Side-chain preferences of a minibinder against a TlpA family protein disulfide reductase

The binder covered a surface built mostly from loops on its target, a TlpA family protein disulfide reductase from Nevskiaceae. This surface combined a tryptophan, several prolines and glycines, and a scattering of charged side chains.

Target sequence: MRWRSAAAALMWVSGAALALGTGELPPDLVAQDHNGTTQRPQDYRGRVLYIDFWASWCAPCLQELPALQRLYAERAPRGFAVLAINVDTRRSDAQRLLDRLQLSFPIVFDPDGVWPERFALPGMPTGYLIGRNGRVRHVQVGFREGDLATLELAIDQALEESP

Starting minibinder, 68 residues: MKKLVELTEEEIKKIAKKYKIELEAKIDKDGAYFAFFKTKKGTRQLILYNPISGKYLVSKRYLEKIKQ

Modelled complex:
Amino acid sequence: MRWRSAAAALMWVSGAALALGTGELPPDLVAQDHNGTTQRPQDYRGRVLYIDFWASWCAPCLQELPALQRLYAERAPRGFAVLAINVDTRRSDAQRLLDRLQLSFPIVFDPDGVWPERFALPGMPTGYLIGRNGRVRHVQVGFREGDLATLELAIDQALEESP
Amino acid sequence: MKKLVELTEEEIKKIAKKYKIELEAKIDKDGAYFAFFKTKKGTRQLILYNPISGKYLVSKRYLEKIKQ
Repeated sequence: MRWRSAAAALMWVSGAALALGTGELPPDLVAQDHNGTTQRPQDYRGRVLYIDFWASWCAPCLQELPALQRLYAERAPRGFAVLAINVDTRRSDAQRLLDRLQLSFPIVFDPDGVWPERFALPGMPTGYLIGRNGRVRHVQVGFREGDLATLELAIDQALEESP
Repeated sequence: MKKLVELTEEEIKKIAKKYKIELEAKIDKDGAYFAFFKTKKGTRQLILYNPISGKYLVSKRYLEKIKQ
């Protein structure tokens, strides 16, 4: 097994297999969130949606989620929404973290891996910023120094777009 | 219906050897957890790697294709 430092997103442009990228529509999926509300990316048309993939075993995800909660709380009145997709195989592992993090955006538990398979995730964490027109505007892979500022700018730019 | 299967490192290495595909896995310092199967044609199939359990989440669809 070899270690590489390159982000997966750069590699697939040259590797023939395509993941979901800028300008594309997200997969037409539907799920119930943790409150029993039906969640479908296409129902967010007119709002700016960030679909975030996370797991309890993903240390950078745990750093990202509190920051994402703050961005959400500050921007929700302007039409920013978050849909967080949890990929843990055991819900109890995720629930222990959710009890501590006090997130206010919807959570979808996807232990069957339907959403990550359809999105062809490049890694974890991954988030997809979907503009008001329903198309992907930005794909955030990882959560490193500077990524929060980059994401915040992308969200604010998307919020300024007309539906 | 499950789209991903959880495999141990031993199981995924056995699959890679049997079907003559290359496994590449890493935890990126940039905060991403990923691994890939690579074919002779250079096609990359993403898998997720859980560093705590040491297990891999692999697409059922891809596993079916490499067996053919």

All structures and effects on binding described here were computed by a structure prediction model, and none was measured in a laboratory. Each variant was made from the running best, initially the starting design, and compared with it. Residues belong to the binder unless identified as the target's.

1. With methionine in place of Glu9, leucine in place of Asp30 and isoleucine in place of Tyr49, the design was predicted to bind worse. No reliable complex emerged. Asp30 had formed a salt bridge with target Arg144, which leucine cannot do. That loss may have contributed, since Glu9 had no steady contact and Tyr49 only grazed target Trp57.

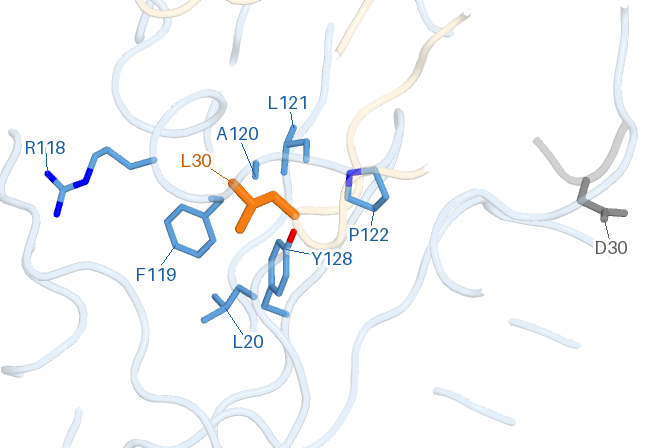
Leucine (orange) in place of Asp30 (gray), overlaid on the earlier pose, with target residues including Arg118, Phe119 and Leu121 in blue. Dashes in these pictures mark polar contacts in a single prediction; the description keeps to bonds found in a majority of the models.

2. Glutamine in place of Glu9 and glutamate in place of Leu48 gave a variant predicted to bind worse. Its placement on the target was uncertain. Leu48, on strand 5, had rested against target Gly123, and a carboxylate there would probably have shed water without gaining a charged partner.

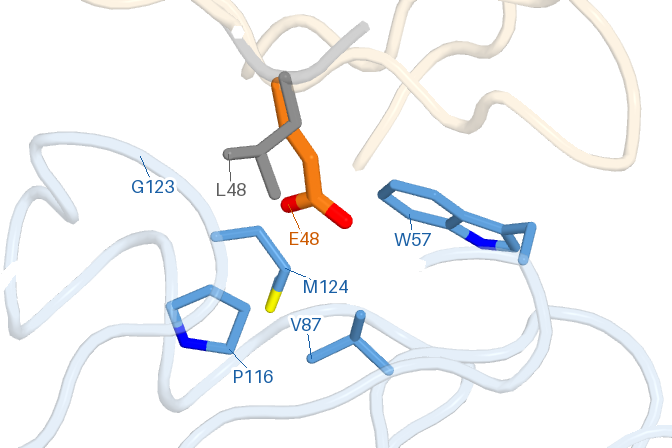
Glutamate in place of Leu48, overlaid on the earlier pose, with target Trp57, Val87, Pro116 and Gly123.

3. A variant with serine in place of Lys2, asparagine in place of Asp30, alanine in place of Tyr33 and glutamate in place of Ser53 was predicted to bind far better, and became the running best. The binder shifted: Ser2 hydrogen-bonded to the backbone of target Pro111, Glu53 formed a salt bridge with target Arg90, and Phe34 reached target Val141. Asn30 stayed against target Arg144 without the salt bridge. Ala33 gave up the tyrosine's contacts with target Trp57, Cys58 and Pro60 but kept the backbone hydrogen bond to target Met124. No single substitution could be credited.

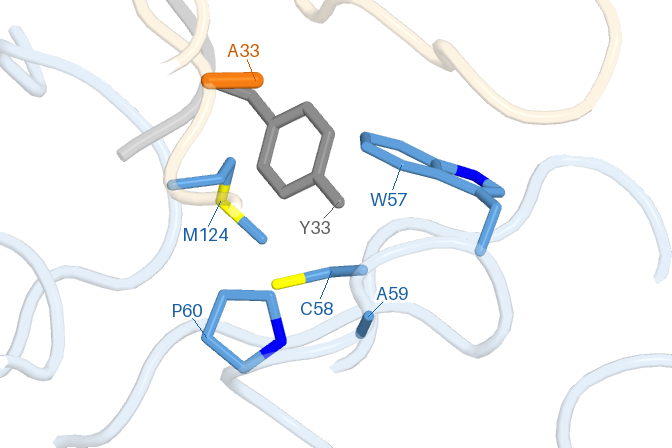
Alanine in place of Tyr33, with target Trp57, Cys58, Pro60 and Met124.

4. Leucine in place of Glu6, tyrosine in place of Lys13, proline in place of Lys26 and aspartate in place of Leu46 made predicted binding far worse. The binder could not be placed with confidence. Proline may have disrupted strand 2, where Lys26 had lain against target Trp3 and Ser5, while aspartate put a charge where Leu46 had met the target's nonpolar Pro116 and Leu121.

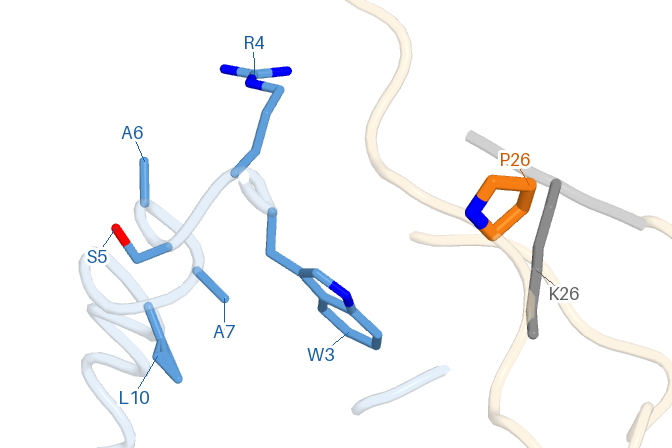
Proline in place of Lys26, with target Trp3, Arg4 and Ser5.

5. The design was predicted to bind far worse with aspartate in place of Leu48 and proline in place of Glu53. No dependable pose resulted. Leu48 had occupied a hydrophobic patch formed by target Trp57, Val87 and Pro116, probably a poor setting for an acid. Proline also removed the charge that had paired with target Arg90.

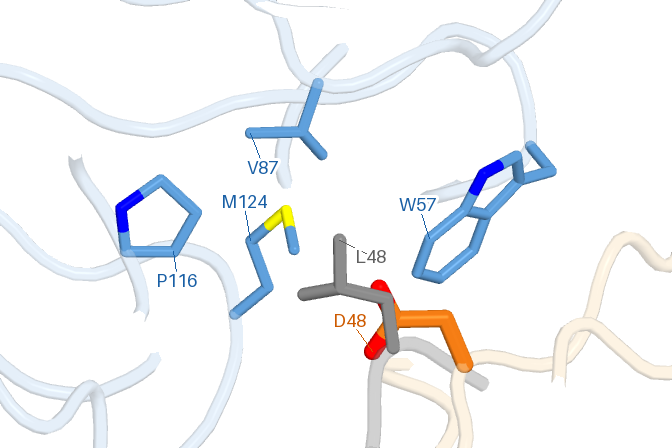
Aspartate in place of Leu48, with target Trp57, Val87 and Pro116.

6. Arginine in place of Phe34, valine in place of Ile52 and arginine in place of Leu57 produced a variant predicted to bind better, and all three were carried forward. In a shifted pose, Arg34 traded some of phenylalanine's nonpolar contacts for a hydrogen bond to the backbone of target Pro122. Arg57 remained against target Thr89 and added bonds to the backbone of target Val87 and Pro111, while Val52 preserved the contact with target Trp57. Arginine's long reach and hydrogen-bond donors plausibly suited the carbonyls of these loops.

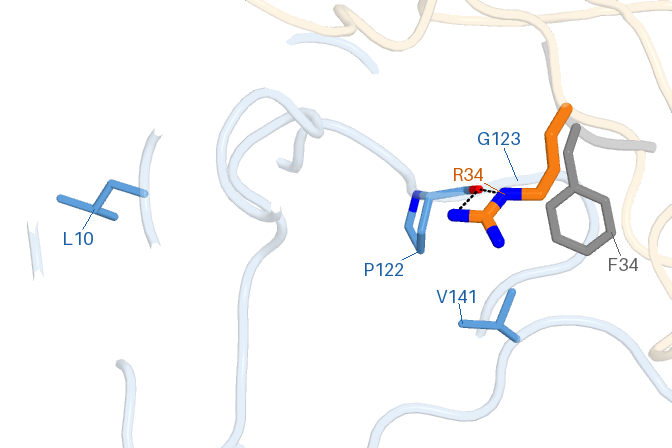
Arginine in place of Phe34, with target Pro122, Gly123 and Val141.

7. Lysine in place of Glu6, proline in place of Ala33, alanine in place of Gly42 and valine in place of Arg57 were together predicted to make binding far worse. The modelled complex was unreliable. Proline lacks an amide hydrogen and may have broken the backbone pairing with target Met124, and valine could not reproduce the side-chain hydrogen bonds of Arg57.

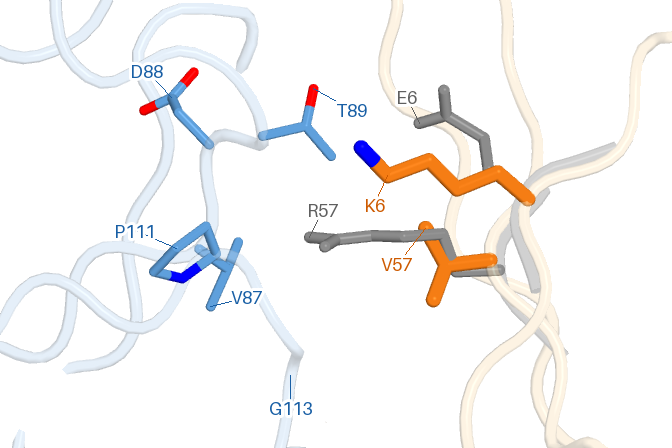
Valine in place of Arg57 and lysine in place of Glu6, overlaid on the earlier pose, with target Val87, Thr89 and Pro111.

8. With threonine in place of Ser2, serine in place of Leu4 and valine in place of Gln45, predicted binding was far worse. Thr2 lost the hydrogen bond to the backbone of target Asp112, and the small Ser4 did not cover target Gly113 and Glu117 as leucine had. Val45, lacking a side-chain donor, forfeited glutamine's bonds to the backbone of target Leu121 and Pro122. New contacts from Leu46 and Ser59 apparently did not compensate.

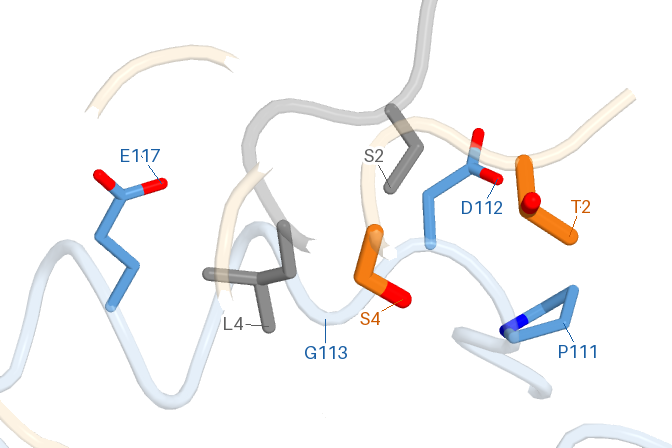
Serine in place of Leu4 and threonine in place of Ser2, with target Asp112, Gly113 and Glu117.

9. A variant carrying lysine in place of Ser2, arginine in place of Leu4, methionine in place of Gln45 and threonine in place of Glu53 was predicted to bind far worse. Its position on the target was unresolved. Methionine approximates glutamine's length but cannot donate its hydrogen bonds, and threonine could not maintain the salt bridge to target Arg90. Long cations may also have fitted poorly where Ser2 and Leu4 had sat, despite the target's nearby Asp112 and Glu117.

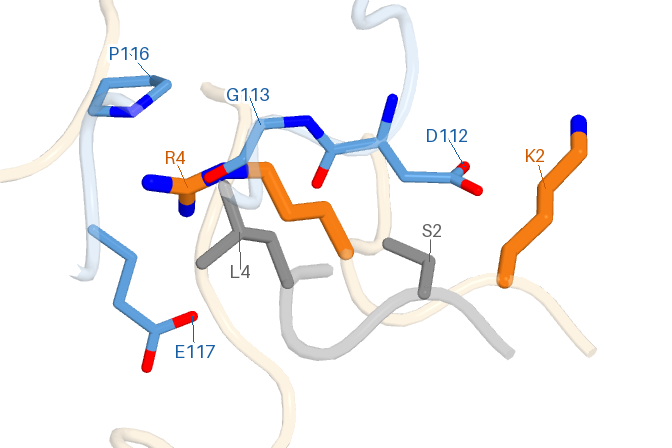
Arginine in place of Leu4 and lysine in place of Ser2, with target Asp112, Gly113 and Glu117.

10. Tyrosine in place of Ala33, lysine in place of Gln45 and leucine in place of Arg57 yielded a design predicted to bind worse. The binder moved, and Tyr33 regained its contacts with target Trp57, Cys58 and Pro60 and bonded to the backbone of target Ala59. Lys45 formed a salt bridge with target Glu117. However, positions 2, 45 and 57 lost their hydrogen bonds to the target backbone, which seemingly outweighed those gains.

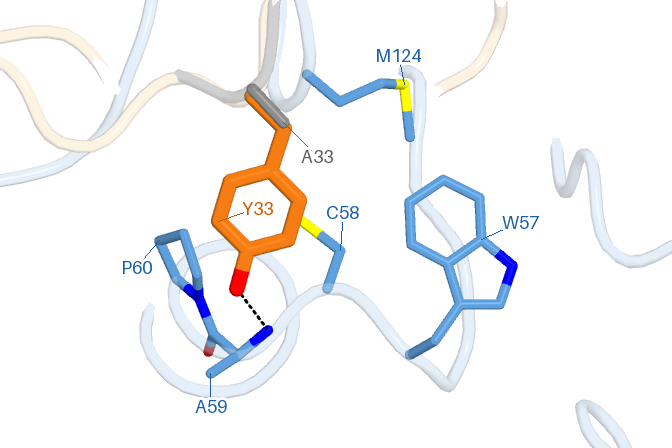
Tyrosine in place of Ala33, with target Trp57, Ala59, Pro60 and Met124.

11. Given arginine in place of Glu6, threonine in place of Pro51 and lysine in place of Arg57, the design was predicted to bind far worse. No trustworthy arrangement was found. Lysine kept the charge but lacked the branched guanidinium group that probably let Arg57 bridge target Val87 and Pro111. Removing the Pro51 ring from beside target Trp57 could equally have contributed.

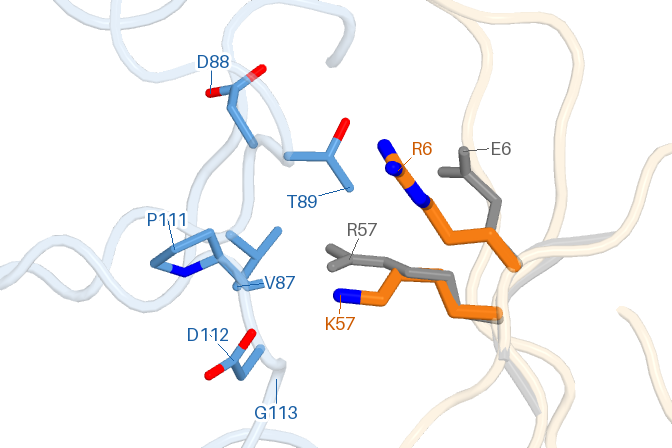
Lysine in place of Arg57 and arginine in place of Glu6, overlaid on the earlier pose, with target Val87, Thr89 and Pro111.

12. Aspartate in place of Asn30, combined with tyrosine in place of Ala33, lysine in place of Gln45 and leucine in place of Arg57, made predicted binding far worse. Asp30 kept the backbone pairing with target Phe143 but merely lay against target Arg144, to which asparagine had hydrogen-bonded. Only this substitution distinguished the design from variant 10, so the larger decline suggested a preference for asparagine in this background, despite the nearby positive charge.

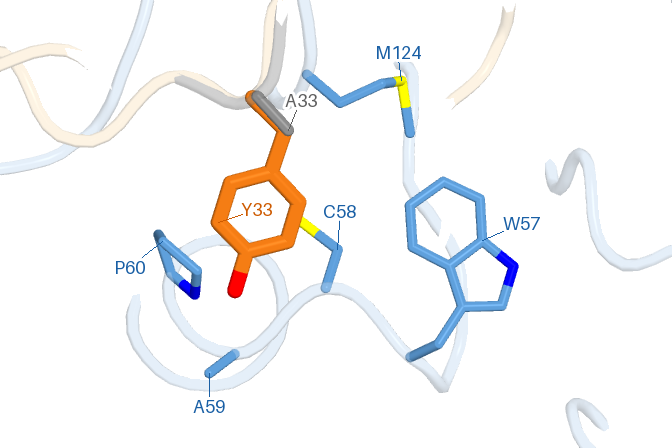
Tyrosine in place of Ala33, with target Trp57, Cys58, Pro60 and Met124.

13. The variant with phenylalanine in place of Leu48 and histidine in place of Arg57 was predicted to bind far worse. In an altered pose, Phe48 touched target Trp57 and Met124 as well as leucine's partners, target Val87 and Pro116. The shorter His57 lost arginine's bonds to the target backbone and only brushed target Thr89. Either that loss or displacement by the larger ring could have been responsible.

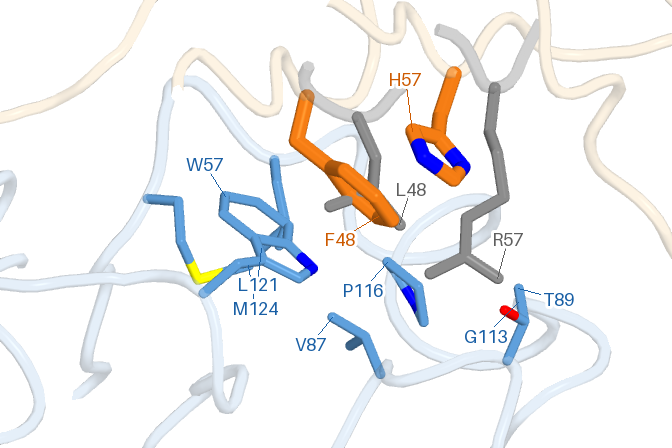
Phenylalanine in place of Leu48 and histidine in place of Arg57, with target Trp57, Val87, Thr89 and Pro116.

14. Alanine in place of Lys3, tyrosine in place of Leu48 and tryptophan in place of Tyr49 led to far worse predicted binding. Ala3 gained a backbone bond with target Asp112, and Trp49 remained marginal. Tyr48 retained target Val87 but lost target Pro116, while Val52 came away from target Trp57. A bulky ring with a polar tip may have fitted this hydrophobic patch less well than leucine.

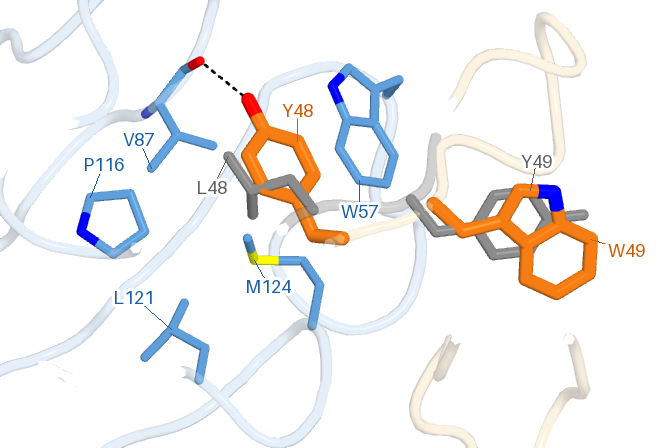
Tyrosine in place of Leu48 and tryptophan in place of Tyr49, with target Trp57, Val87 and Pro116.

15. With leucine in place of Asn30, leucine in place of Ala32, histidine in place of Arg34 and valine in place of Asn50, the design was predicted to bind far worse. It had no well-defined pose. The replaced residues had contacted target Arg144, Val141, Pro122 and Trp57, respectively. Lost side-chain hydrogen bonds at positions 30 and 34, or crowding at position 32, were plausible causes.

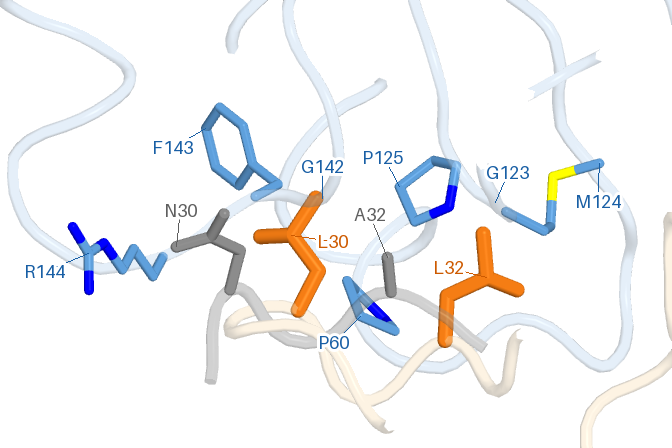
Leucines in place of Asn30 and Ala32, overlaid on the earlier pose, with target Gly123, Phe143 and Arg144.

16. With valine in place of Ile12 and glutamate in place of Lys29, the design was predicted to bind better and became the running best. Lys29 had scarcely reached target Arg144, whereas the backbone of Glu29 hydrogen-bonded to it, and Ala32 settled against target Gly123. Reversing the charge may have eased the loop's approach, although no salt bridge appeared. Position 12, in helix 1, made no steady target contact in either form, but an indirect contribution remained possible.

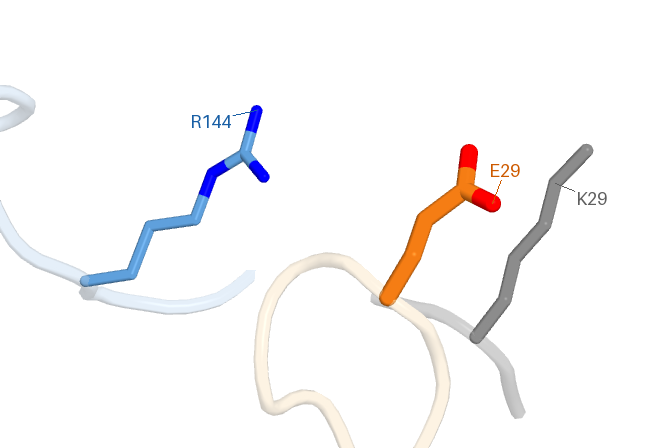
Glutamate in place of Lys29, with target Arg144.

17. Valine in place of Leu4, phenylalanine in place of Glu6, isoleucine in place of Asn30 and proline in place of Ala33 gave a design predicted to bind far worse. The complex could not be modelled confidently. Asn30 and Ala33 had paired with the backbone of target Phe143 and Met124, and a branched side chain and a proline may have disturbed that geometry. Valine also shortened the side chain facing target Gly113 and Glu117.

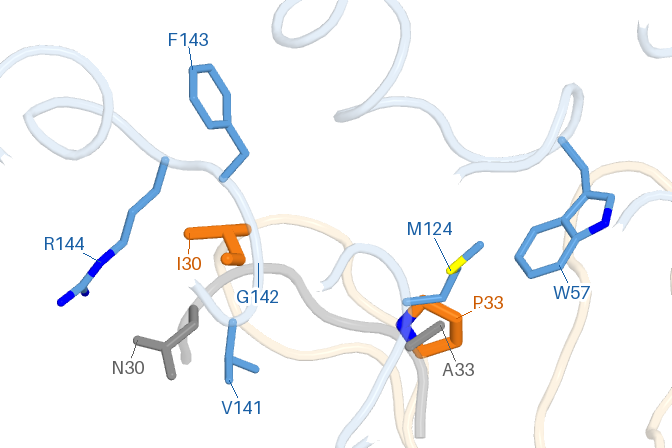
Isoleucine in place of Asn30 and proline in place of Ala33, overlaid on the earlier pose, with target Met124, Phe143 and Arg144.

18. A variant with valine in place of Ala32, tryptophan in place of Lys41 and leucine in place of Gln45 was predicted to bind worse. Val32 lost alanine's fit against target Gly123, Leu45 could not hydrogen-bond to target Leu121 and Pro122, and position 41 stayed outside the interface. As the binder shifted, Glu29 and Asn30 lost their bonds to target Arg144 and Phe143, perhaps because valine held strand 3 away from the surface.

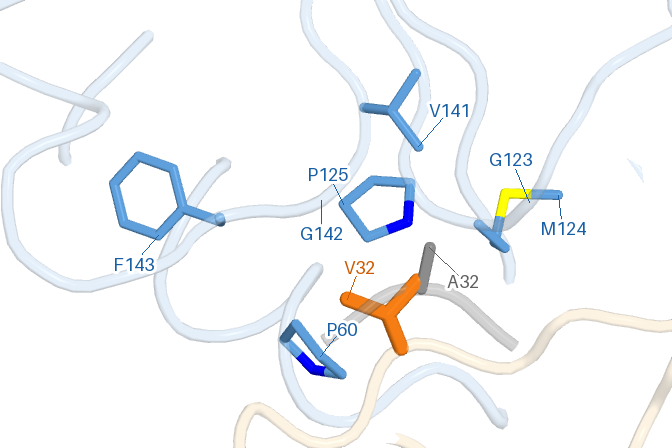
Valine in place of Ala32, with target Pro60, Gly123, Met124 and Gly142.

The best design overall was variant 16, which accumulated the substitutions of variants 3, 6 and 16. It was predicted to bind far better than the starting design, with a confidently modelled interface.

Final sequence: MSKLVELTEEEVKKIAKKYKIELEAKIDENGAARAFFKTKKGTRQLILYNPVEGKYRVSKRYLEKIKQ

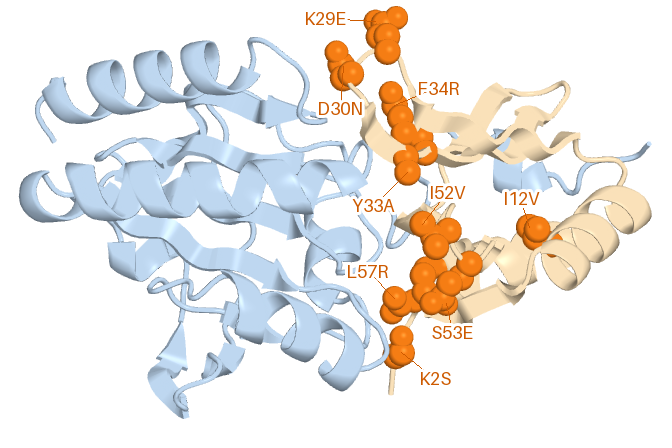
The final complex, with the target in pale blue, the binder in pale orange and side chains that differ from the start as orange spheres.

The predictions favored a binder that hydrogen-bonded to the backbone of the target's loops, although substitutions came in groups and individual preferences were largely inferred. The favored side chains were serine at position 2 for target Asp112, arginine at 34 for target Pro122, glutamine at 45 for target Leu121 and Pro122, and arginine at 57 for target Val87 and Pro111. Small residues at 32 and 33 suited the close approach to target Gly123 and Met124, while Glu29 and Asn30 presented their backbones to target Arg144 and Phe143.

For packing, the predictions favored moderately sized aliphatic residues: Leu4 against target Gly113 and Glu117, Ile47 and Leu48 around target Pro116, and Pro51 and Val52, alongside Asn50, against target Trp57. Glu53 was less clearly useful, since it ended near the like charge of target Asp93. The choices to avoid, all found in variants predicted to bind worse, were acidic or aromatic residues at 48, proline at 33, added bulk at 32, and replacements for Leu4, Asn30, Gln45 or Arg57, even those of similar size or charge.